# Mutating a minibinder against an Arc family DNA-binding protein

The target is an Arc family DNA-binding protein from Stenotrophomonas maltophilia, and the sequence used may be one domain of it.

Target sequence: MNDRHQTKPYPLRMSDELRARLEEEAKGMGRSLNAEILARLEASLTPVVERDFQKDFLGDMIFGSFQDEEDQALGDLDRTSVEGMVAWLRLVDAYREKRKQLESMVDEAWAIYQQEKADKEAAKKRKSTKATKVK

Starting minibinder, 77 residues: MEKEEEIEYYIKYVIKLFKKRDKLKAELGRLINEFGSEDDVDNDEYREIKRLASEIYEVEYEIVDSVRELERLEEEQ

Structure prediction before any mutation:
Amino acid sequence: MNDRHQTKPYPLRMSDELRARLEEEAKGMGRSLNAEILARLEASLTPVVERDFQKDFLGDMIFGSFQDEEDQALGDLDRTSVEGMVAWLRLVDAYREKRKQLESMVDEAWAIYQQEKADKEAAKKRKSTKATKVK
Amino acid sequence: MEKEEEIEYYIKYVIKLFKKRDKLKAELGRLINEFGSEDDVDNDEYREIKRLASEIYEVEYEIVDSVRELERLEEEQ
Repeated sequence: MNDRHQTKPYPLRMSDELRARLEEEAKGMGRSLNAEILARLEASLTPVVERDFQKDFLGDMIFGSFQDEEDQALGDLDRTSVEGMVAWLRLVDAYREKRKQLESMVDEAWAIYQQEKADKEAAKKRKSTKATKVK
Repeated sequence: MEKEEEIEYYIKYVIKLFKKRDKLKAELGRLINEFGSEDDVDNDEYREIKRLASEIYEVEYEIVDSVRELERLEEEQ
């Protein structure tokens, strides 16, 4: 017995201005207005994890998430042939342009990390001068 | 040096540079994972990450230059 259901549409009112902005963003991403709205709603519901921010931020800032795409492409290339080496060269040209951005962003990421440490130490100092017992 | 021998030299050199790059990337990945599991990352750890990233970029520049030379040599034939 086969039972296929589509989720009922939910009527959503939005201003003409908001709709126009979302339609522009959807066009830039090559997807429908409905897909654009759903993607943004799903992203807004994703929790932010502060500890993972440190690790992911440092890794992304130094190598960037495009490193995974480069590593996958390199795995498919025969890096022992000139043809494979030339294909690798094309990837690295975009990576070279990104390097200047990464170097600047690494210094900024480090400054953010140091500021978070200072904020955490200040909060810890206030907490230790005022202890409260929870019943 | 014959052109075919020069091409073979550069191919071997680039393969060696790829191996060097792979080792450096593995070490950088290990350090990023190790530091991500720590509560506190100090300045020496930060500088080591930055140093490895720079060394990887230097190896990549040498690979790019060597592959461009390979392209030139093959097009002359």

The site is mostly helical and runs from about K55 to Y113 of the target, with a loop carrying R79 and T80. It mixes nonpolar side chains such as V82, M85, W88 and W110 with charged ones such as E70, R99 and D107. The binder faces it with two helices and their connecting loop.

All structures and binding effects here are computed predictions, and however plausible, none has been measured. Each candidate is compared with the parent sequence, meaning the best design up to that point.

## 1. E6Q

E6Q, early in helix 1, leaves predicted binding about the same. Neither the glutamate nor the glutamine makes a lasting contact with the target, so removing this charge appears to matter little. The starting design remains the parent sequence.

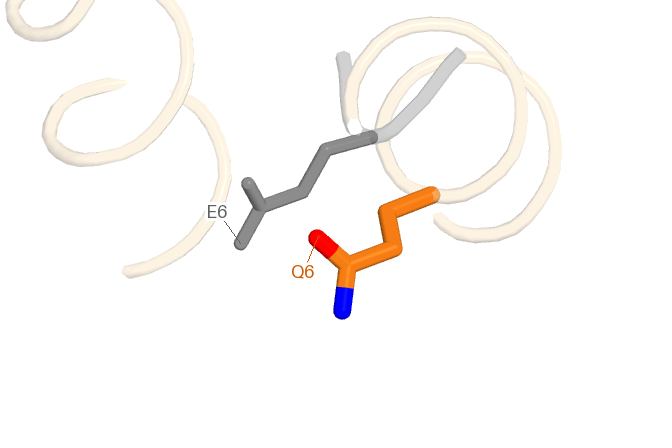
E6Q, with the old side chain gray and the new one orange; target residues are blue in close-ups, but none is near enough to be drawn here. In every panel, a dashed line is a polar contact in that particular model; the text goes by what most predictions agree on, which may be fewer bonds.

## 2. Y46F

With Y46F in helix 2, predicted affinity is essentially unchanged. The tyrosine hydrogen-bonds to target D107 and rests against W110. Phenylalanine lacks the hydroxyl and loses that bond, but it keeps target W110 and also meets I62 and V106. Either the hydrogen bond is worth little or the added nonpolar contact makes up for it. The mutation is not kept.

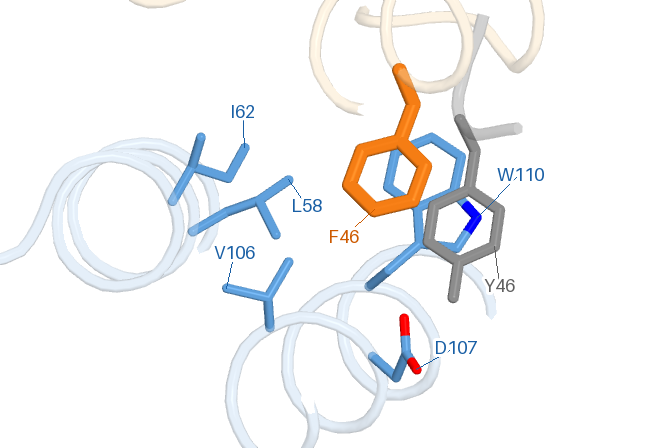
Y46F among target L58, I62, V106, D107 and W110.

## 3. V14I/F18Y/G36P

The candidate V14I/F18Y/G36P, mutated entirely within helix 1, is expected to be a much weaker binder. In the parent sequence, V14 lies against target M85, F18 against target R79 and W88, and G36 only grazes target K55. The candidate cannot be placed reliably on the target and is dropped. Proline may distort the helix, or the new hydroxyl may fit poorly, but this comparison cannot separate the three mutations.

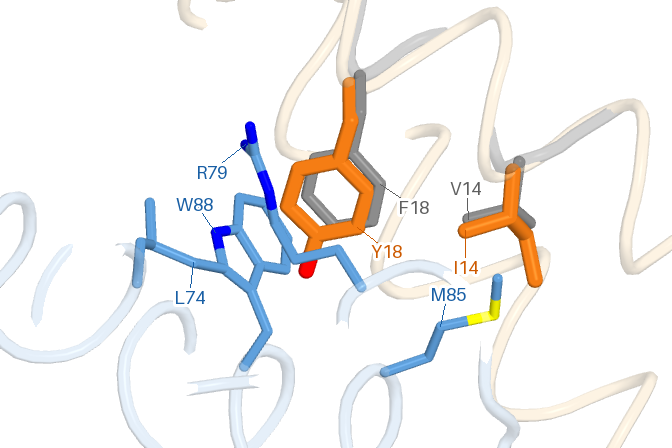
F18Y and V14I laid onto the parent's pose, with target L74, R79, M85 and W88.

## 4. N33Y

Predicted binding is weaker with N33Y, late in helix 1. The asparagine makes only marginal contact with target K55, and the tyrosine candidate has no dependable bound arrangement. A large ring may be hard to accommodate here, though such a faint original contact does not explain the loss. The parent sequence stands.

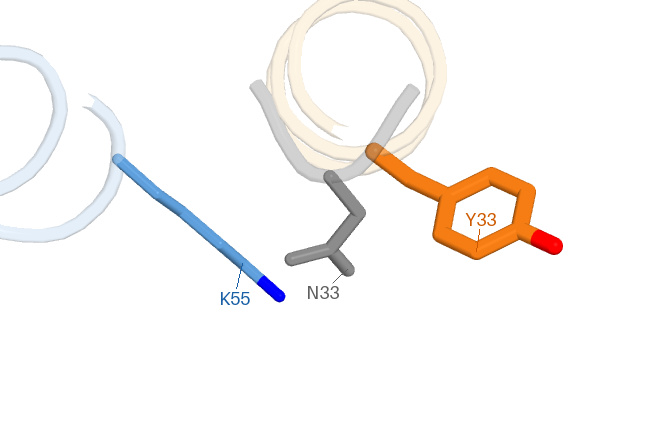
N33Y overlaid on the parent's pose, beside target K55.

## 5. I11D

I11D, in helix 1, is expected to hurt badly. The isoleucine sits against target V82, pairing two branched hydrocarbon side chains, and with aspartate the binder's placement becomes uncertain. A likely reason is that a carboxylate must shed water to approach a valine and gets no polar partner in return. Isoleucine stays.

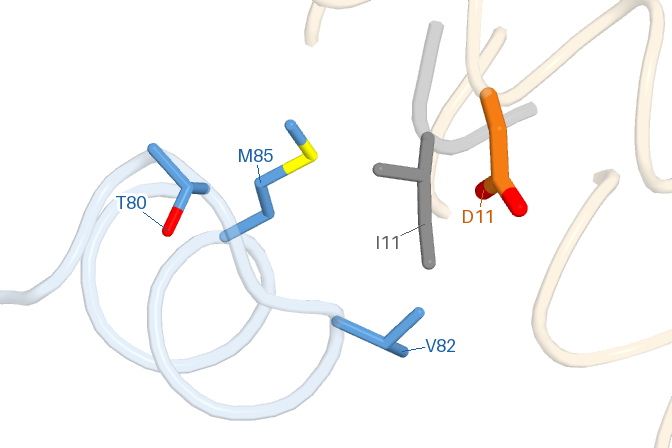
I11D with target T80, V82 and M85.

## 6. I15Q/V41K/E60D

Predicted affinity is much higher for I15Q/V41K/E60D. In helix 1, I15 lies against target T80 and M85, which Q15 only brushes. In the loop, K41 preserves the valine's contact with target W110 and its backbone hydrogen bond to Y113, and it adds packing against target L58 and Y113. Lysine has a long hydrocarbon stem that can cover nonpolar surface while its charged tip stays in water.

In helix 2, the shorter D60 remains on target W88 and gains packing and a salt bridge with R99. Elsewhere, binder F35 picks up target L58 and W110, binder I49 leaves target I62, and binder R21 now sits near the like charge of target R99 instead of R79. Fuller packing around the loop and the new ion pair are both plausible contributors, but no mutation is isolated. All three enter the parent sequence.

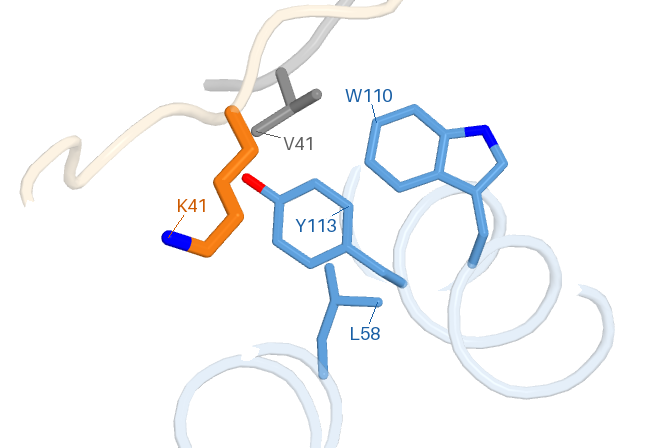
V41K with target L58, W110 and Y113.

## 7. L70Y

L70Y, late in helix 2, makes predicted binding much weaker. In this parent sequence the leucine just skims target M85, whereas the tyrosine lies against target V82. The contacts do not account for so large a loss. The bulky ring may disturb how the binder's own helices fit together, but that is a guess. Leucine is retained.

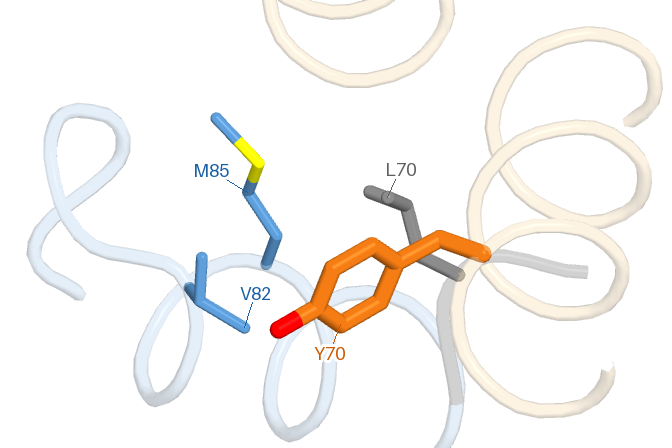
L70Y near target V82 and M85.

## 8. V67L

For V67L, also in helix 2, predicted affinity is far lower. The valine nestles among target M85, V86 and L89, while the leucine candidate finds no well-defined position on the target. Both residues are hydrophobic, which suggests that size and shape matter here: leucine reaches farther and may hold the helices apart. The mutation is discarded.

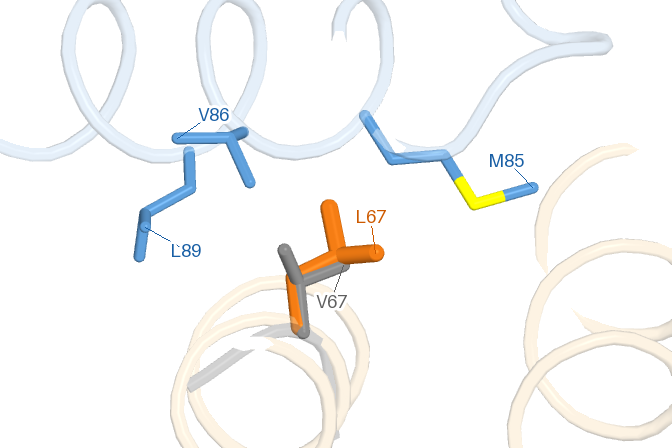
V67L laid onto the parent's pose, with target M85, V86 and L89.

## 9. D39V

The loop mutation D39V is expected to give a much weaker binder. The aspartate forms a salt bridge with target K55, which valine cannot make, and the modelled complex becomes unreliable. Loss of the ion pair is one possible cause. Aspartate also suits turns better than a beta-branched residue does, so the loop's shape may suffer too. Binder D39 stays.

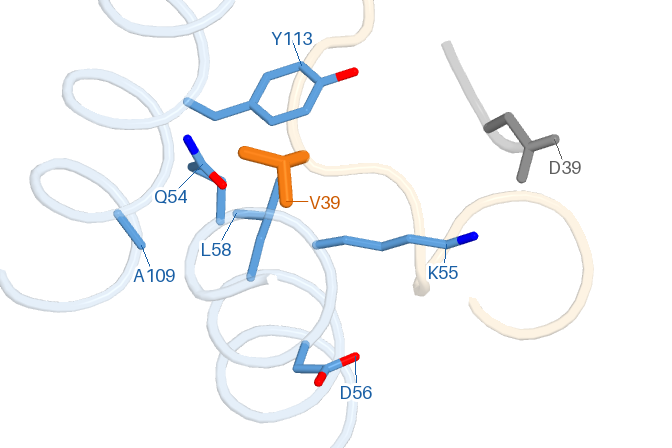
D39V overlaid on the parent's pose, with target residues including K55, L58 and Y113.

## 10. F18V/R21V/D22E

Together, the helix 1 mutations F18V/R21V/D22E lower predicted affinity sharply. In the parent sequence, F18 and R21 both lean on target W88, while target R79 contacts binder F18 and forms a salt bridge with binder D22. No trustworthy complex emerges for the candidate. The short valines probably leave the tryptophan less covered, outweighing any relief from removing a positive charge near target R99, but the individual effects are unknown. None is carried forward.

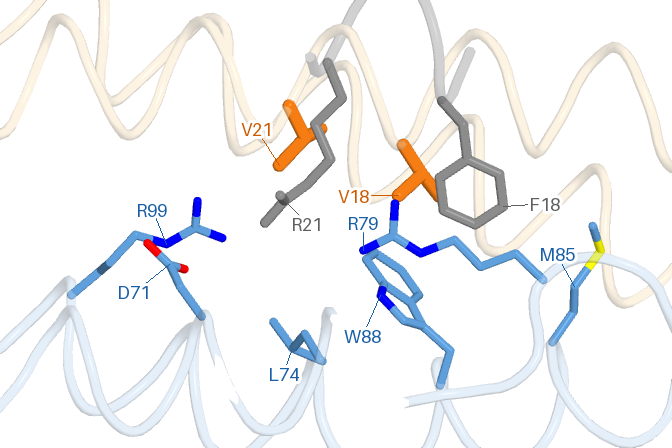
F18V and R21V with target residues including R79, W88 and R99.

## 11. A53F

Predicted binding is stronger with A53F, in helix 2. The alanine touches target F66, whereas the phenylalanine lies against target R99 and E103. Those residues have charged tips, but their methylene groups offer a surface that a flat ring can cover, which may explain the gain.

Elsewhere, binder Q15 settles against target T80 and hydrogen-bonds to its backbone, and binder R21 gains a salt bridge with target E70. Binder D40 loses its salt bridge to target K117, binder N43 its hydrogen bond to target W110, and binder Y57 its packing with target E103. A53F joins the parent sequence.

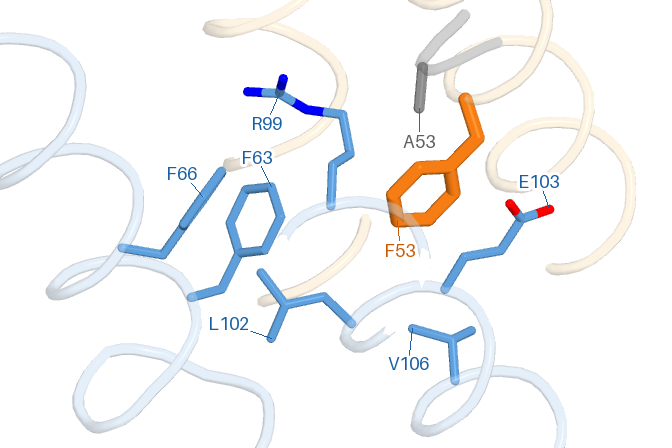
A53F among target F63, F66, R99, L102, E103 and V106.

## 12. E74Y

E74Y, near the end of helix 2, is expected to neither help nor hurt. Glutamate and tyrosine both rest on target V82, and the ring finds no additional partner. Extra aromatic surface seems to offer little at this edge of the interface, and the mutation is not adopted.

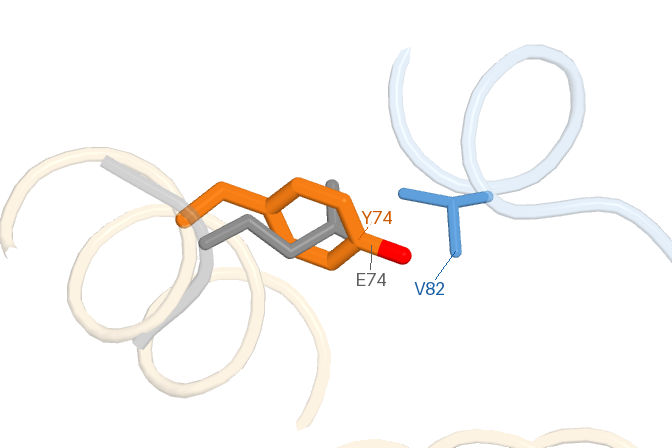
E74Y beside target V82.

## 13. N43E

Predicted affinity holds steady with N43E, at the start of helix 2. Both side chains contact target W110, and the new charge forms no salt bridge. Binder F53 additionally meets target F63, with no evident benefit. The parent sequence is unchanged.

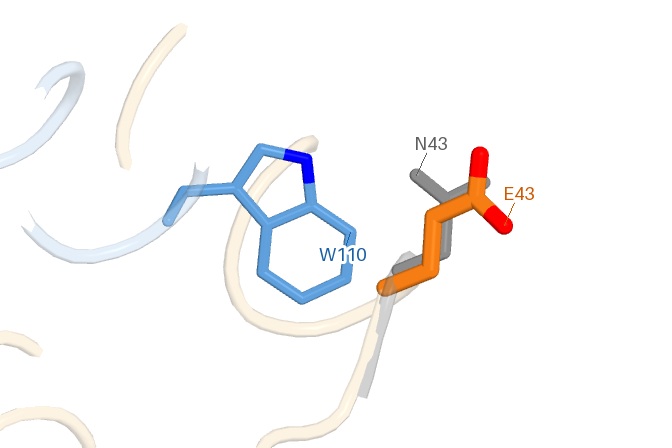
N43E beside target W110.

## 14. D40E/D42S/E62Q

The candidate D40E/D42S/E62Q is expected to bind about as well as the parent sequence. Before and after, binder loop positions 40 and 42 only graze target Y113 and W110, respectively, and position 62 in helix 2 has no consistent target partner. Binder Q15 loses its packing against target T80. These peripheral positions appear to accept the polar replacements as a set, but none is kept.

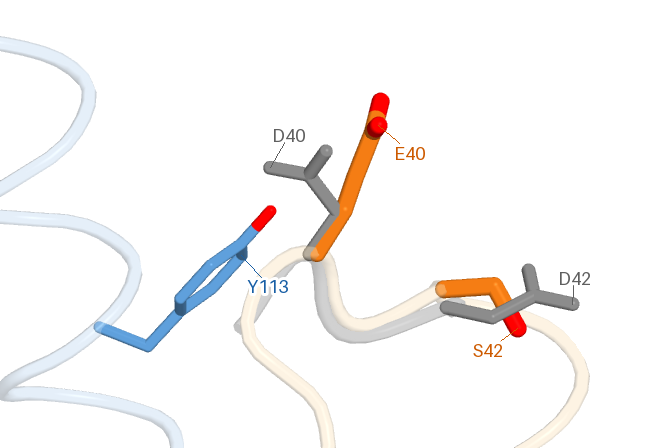
D40E and D42S with target Y113.

## 15. Y46R

With Y46R in helix 2, predicted binding is far weaker. The tyrosine lies against target V106 and W110 and hydrogen-bonds to D107. Arginine forms a salt bridge with target D107 and still touches W110, but it loses V106, and binder K50 stops packing against target D107. Gains elsewhere, including a salt bridge from binder D60 to target R99, do not compensate.

Since Y46F is neutral in the starting design, the aromatic ring probably matters more than a polar link to target D107. Tyrosine stays.

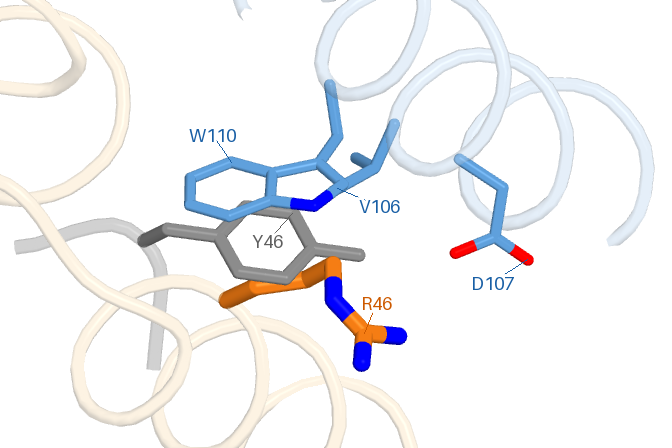
Y46R with target V106, D107 and W110.

## 16. V14I

On its own, V14I in helix 1 makes no appreciable difference to predicted affinity. Both residues sit against target M85, so there seems to be room for the extra carbon but no reward for it. This points to F18Y, G36P or the combination as the trouble in candidate 3, although the parent sequence differs. Valine is retained.

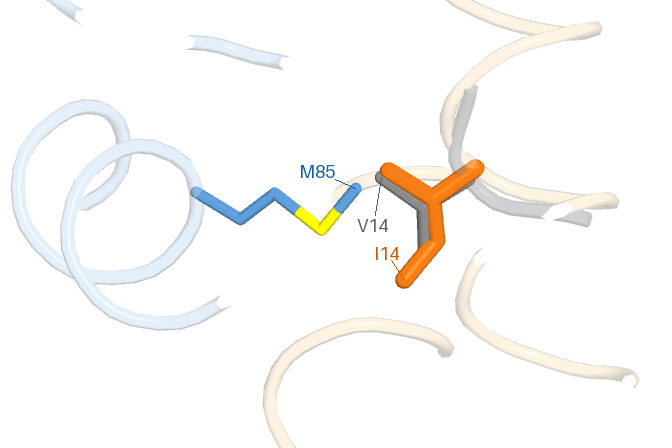
V14I beside target M85.

## 17. D22S

Predicted binding stays about level with D22S, in helix 1. The aspartate's salt bridge with target R79 disappears, and serine makes no persistent contact. Binder Q15 also loses its hold on target T80, while binder F53 gains target F63. The ion pair appears dispensable, perhaps because water serves these charges nearly as well as they serve each other. The parent sequence stands.

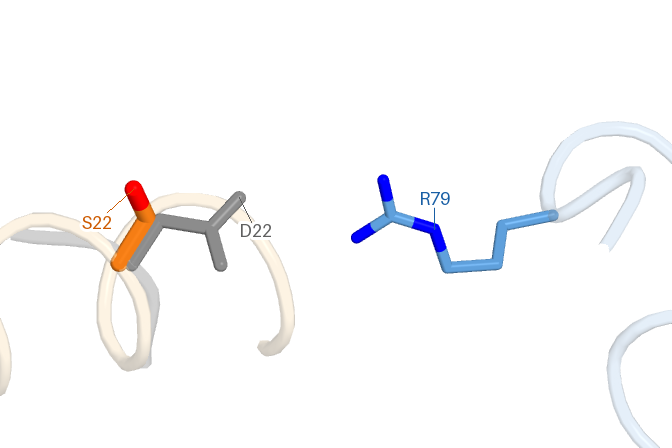
D22S beside target R79.

## 18. F53I

F53I, in helix 2, is expected to hurt. Phenylalanine covers target R99 and E103, whereas isoleucine keeps E103 and trades R99 for L102. Binder I32 and I49 gain nonpolar contacts, but binder F35 loses target V106 and binder Y57 loses target K100. Phenylalanine is favored over both alanine and isoleucine, suggesting that its broad ring supplies something that hydrophobicity alone does not. The mutation is dropped.

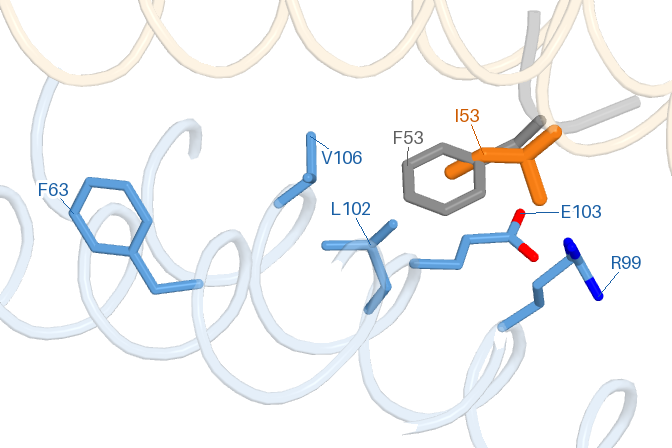
F53I among target F63, R99, L102, E103 and V106.

## The resulting design

The best design overall carries I15Q/V41K/A53F/E60D, from candidates 6 and 11. Its predicted binding is much stronger than that of the starting design, and its interface is modelled with confidence.

Final sequence: MEKEEEIEYYIKYVQKLFKKRDKLKAELGRLINEFGSEDDKDNDEYREIKRLFSEIYEVDYEIVDSVRELERLEEEQ

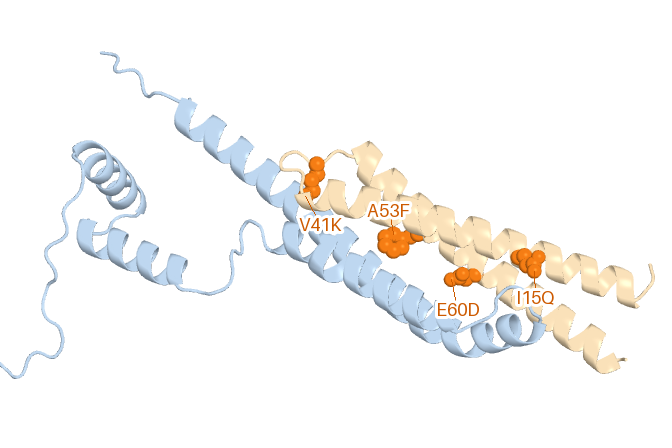
The whole final complex, with the target pale blue, the binder pale orange and the side chains that differ from the start as orange spheres.

## What this target wants from a binder

The predictions favor closely fitted aliphatic side chains on the target patch formed by V82, M85, V86 and L89: isoleucine at binder position 11, valine or isoleucine at 14, and valine at 67. They also favor aromatic rings at binder position 46, against target V106 and W110, and at 53, across target R99 and E103.

Around the binder loop, they favor D39 paired with target K55. Binder K41, lying along target W110 and Y113, is supported only as a set with binder Q15 and D60. The case for keeping binder F18 and R21 on target W88 likewise rests on combined mutations.

The predictions argue against a negative charge at binder position 11, larger residues such as leucine at 67 or tyrosine at 33 and 70, valine at 39, and replacing the rings at 46 and 53 with arginine and isoleucine, respectively. The mutations tried at binder positions 6, 22, 40, 42, 43, 62 and 74 change little. Overall, side-chain shape and nonpolar fit are a better guide to predicted affinity here than the presence of a salt bridge.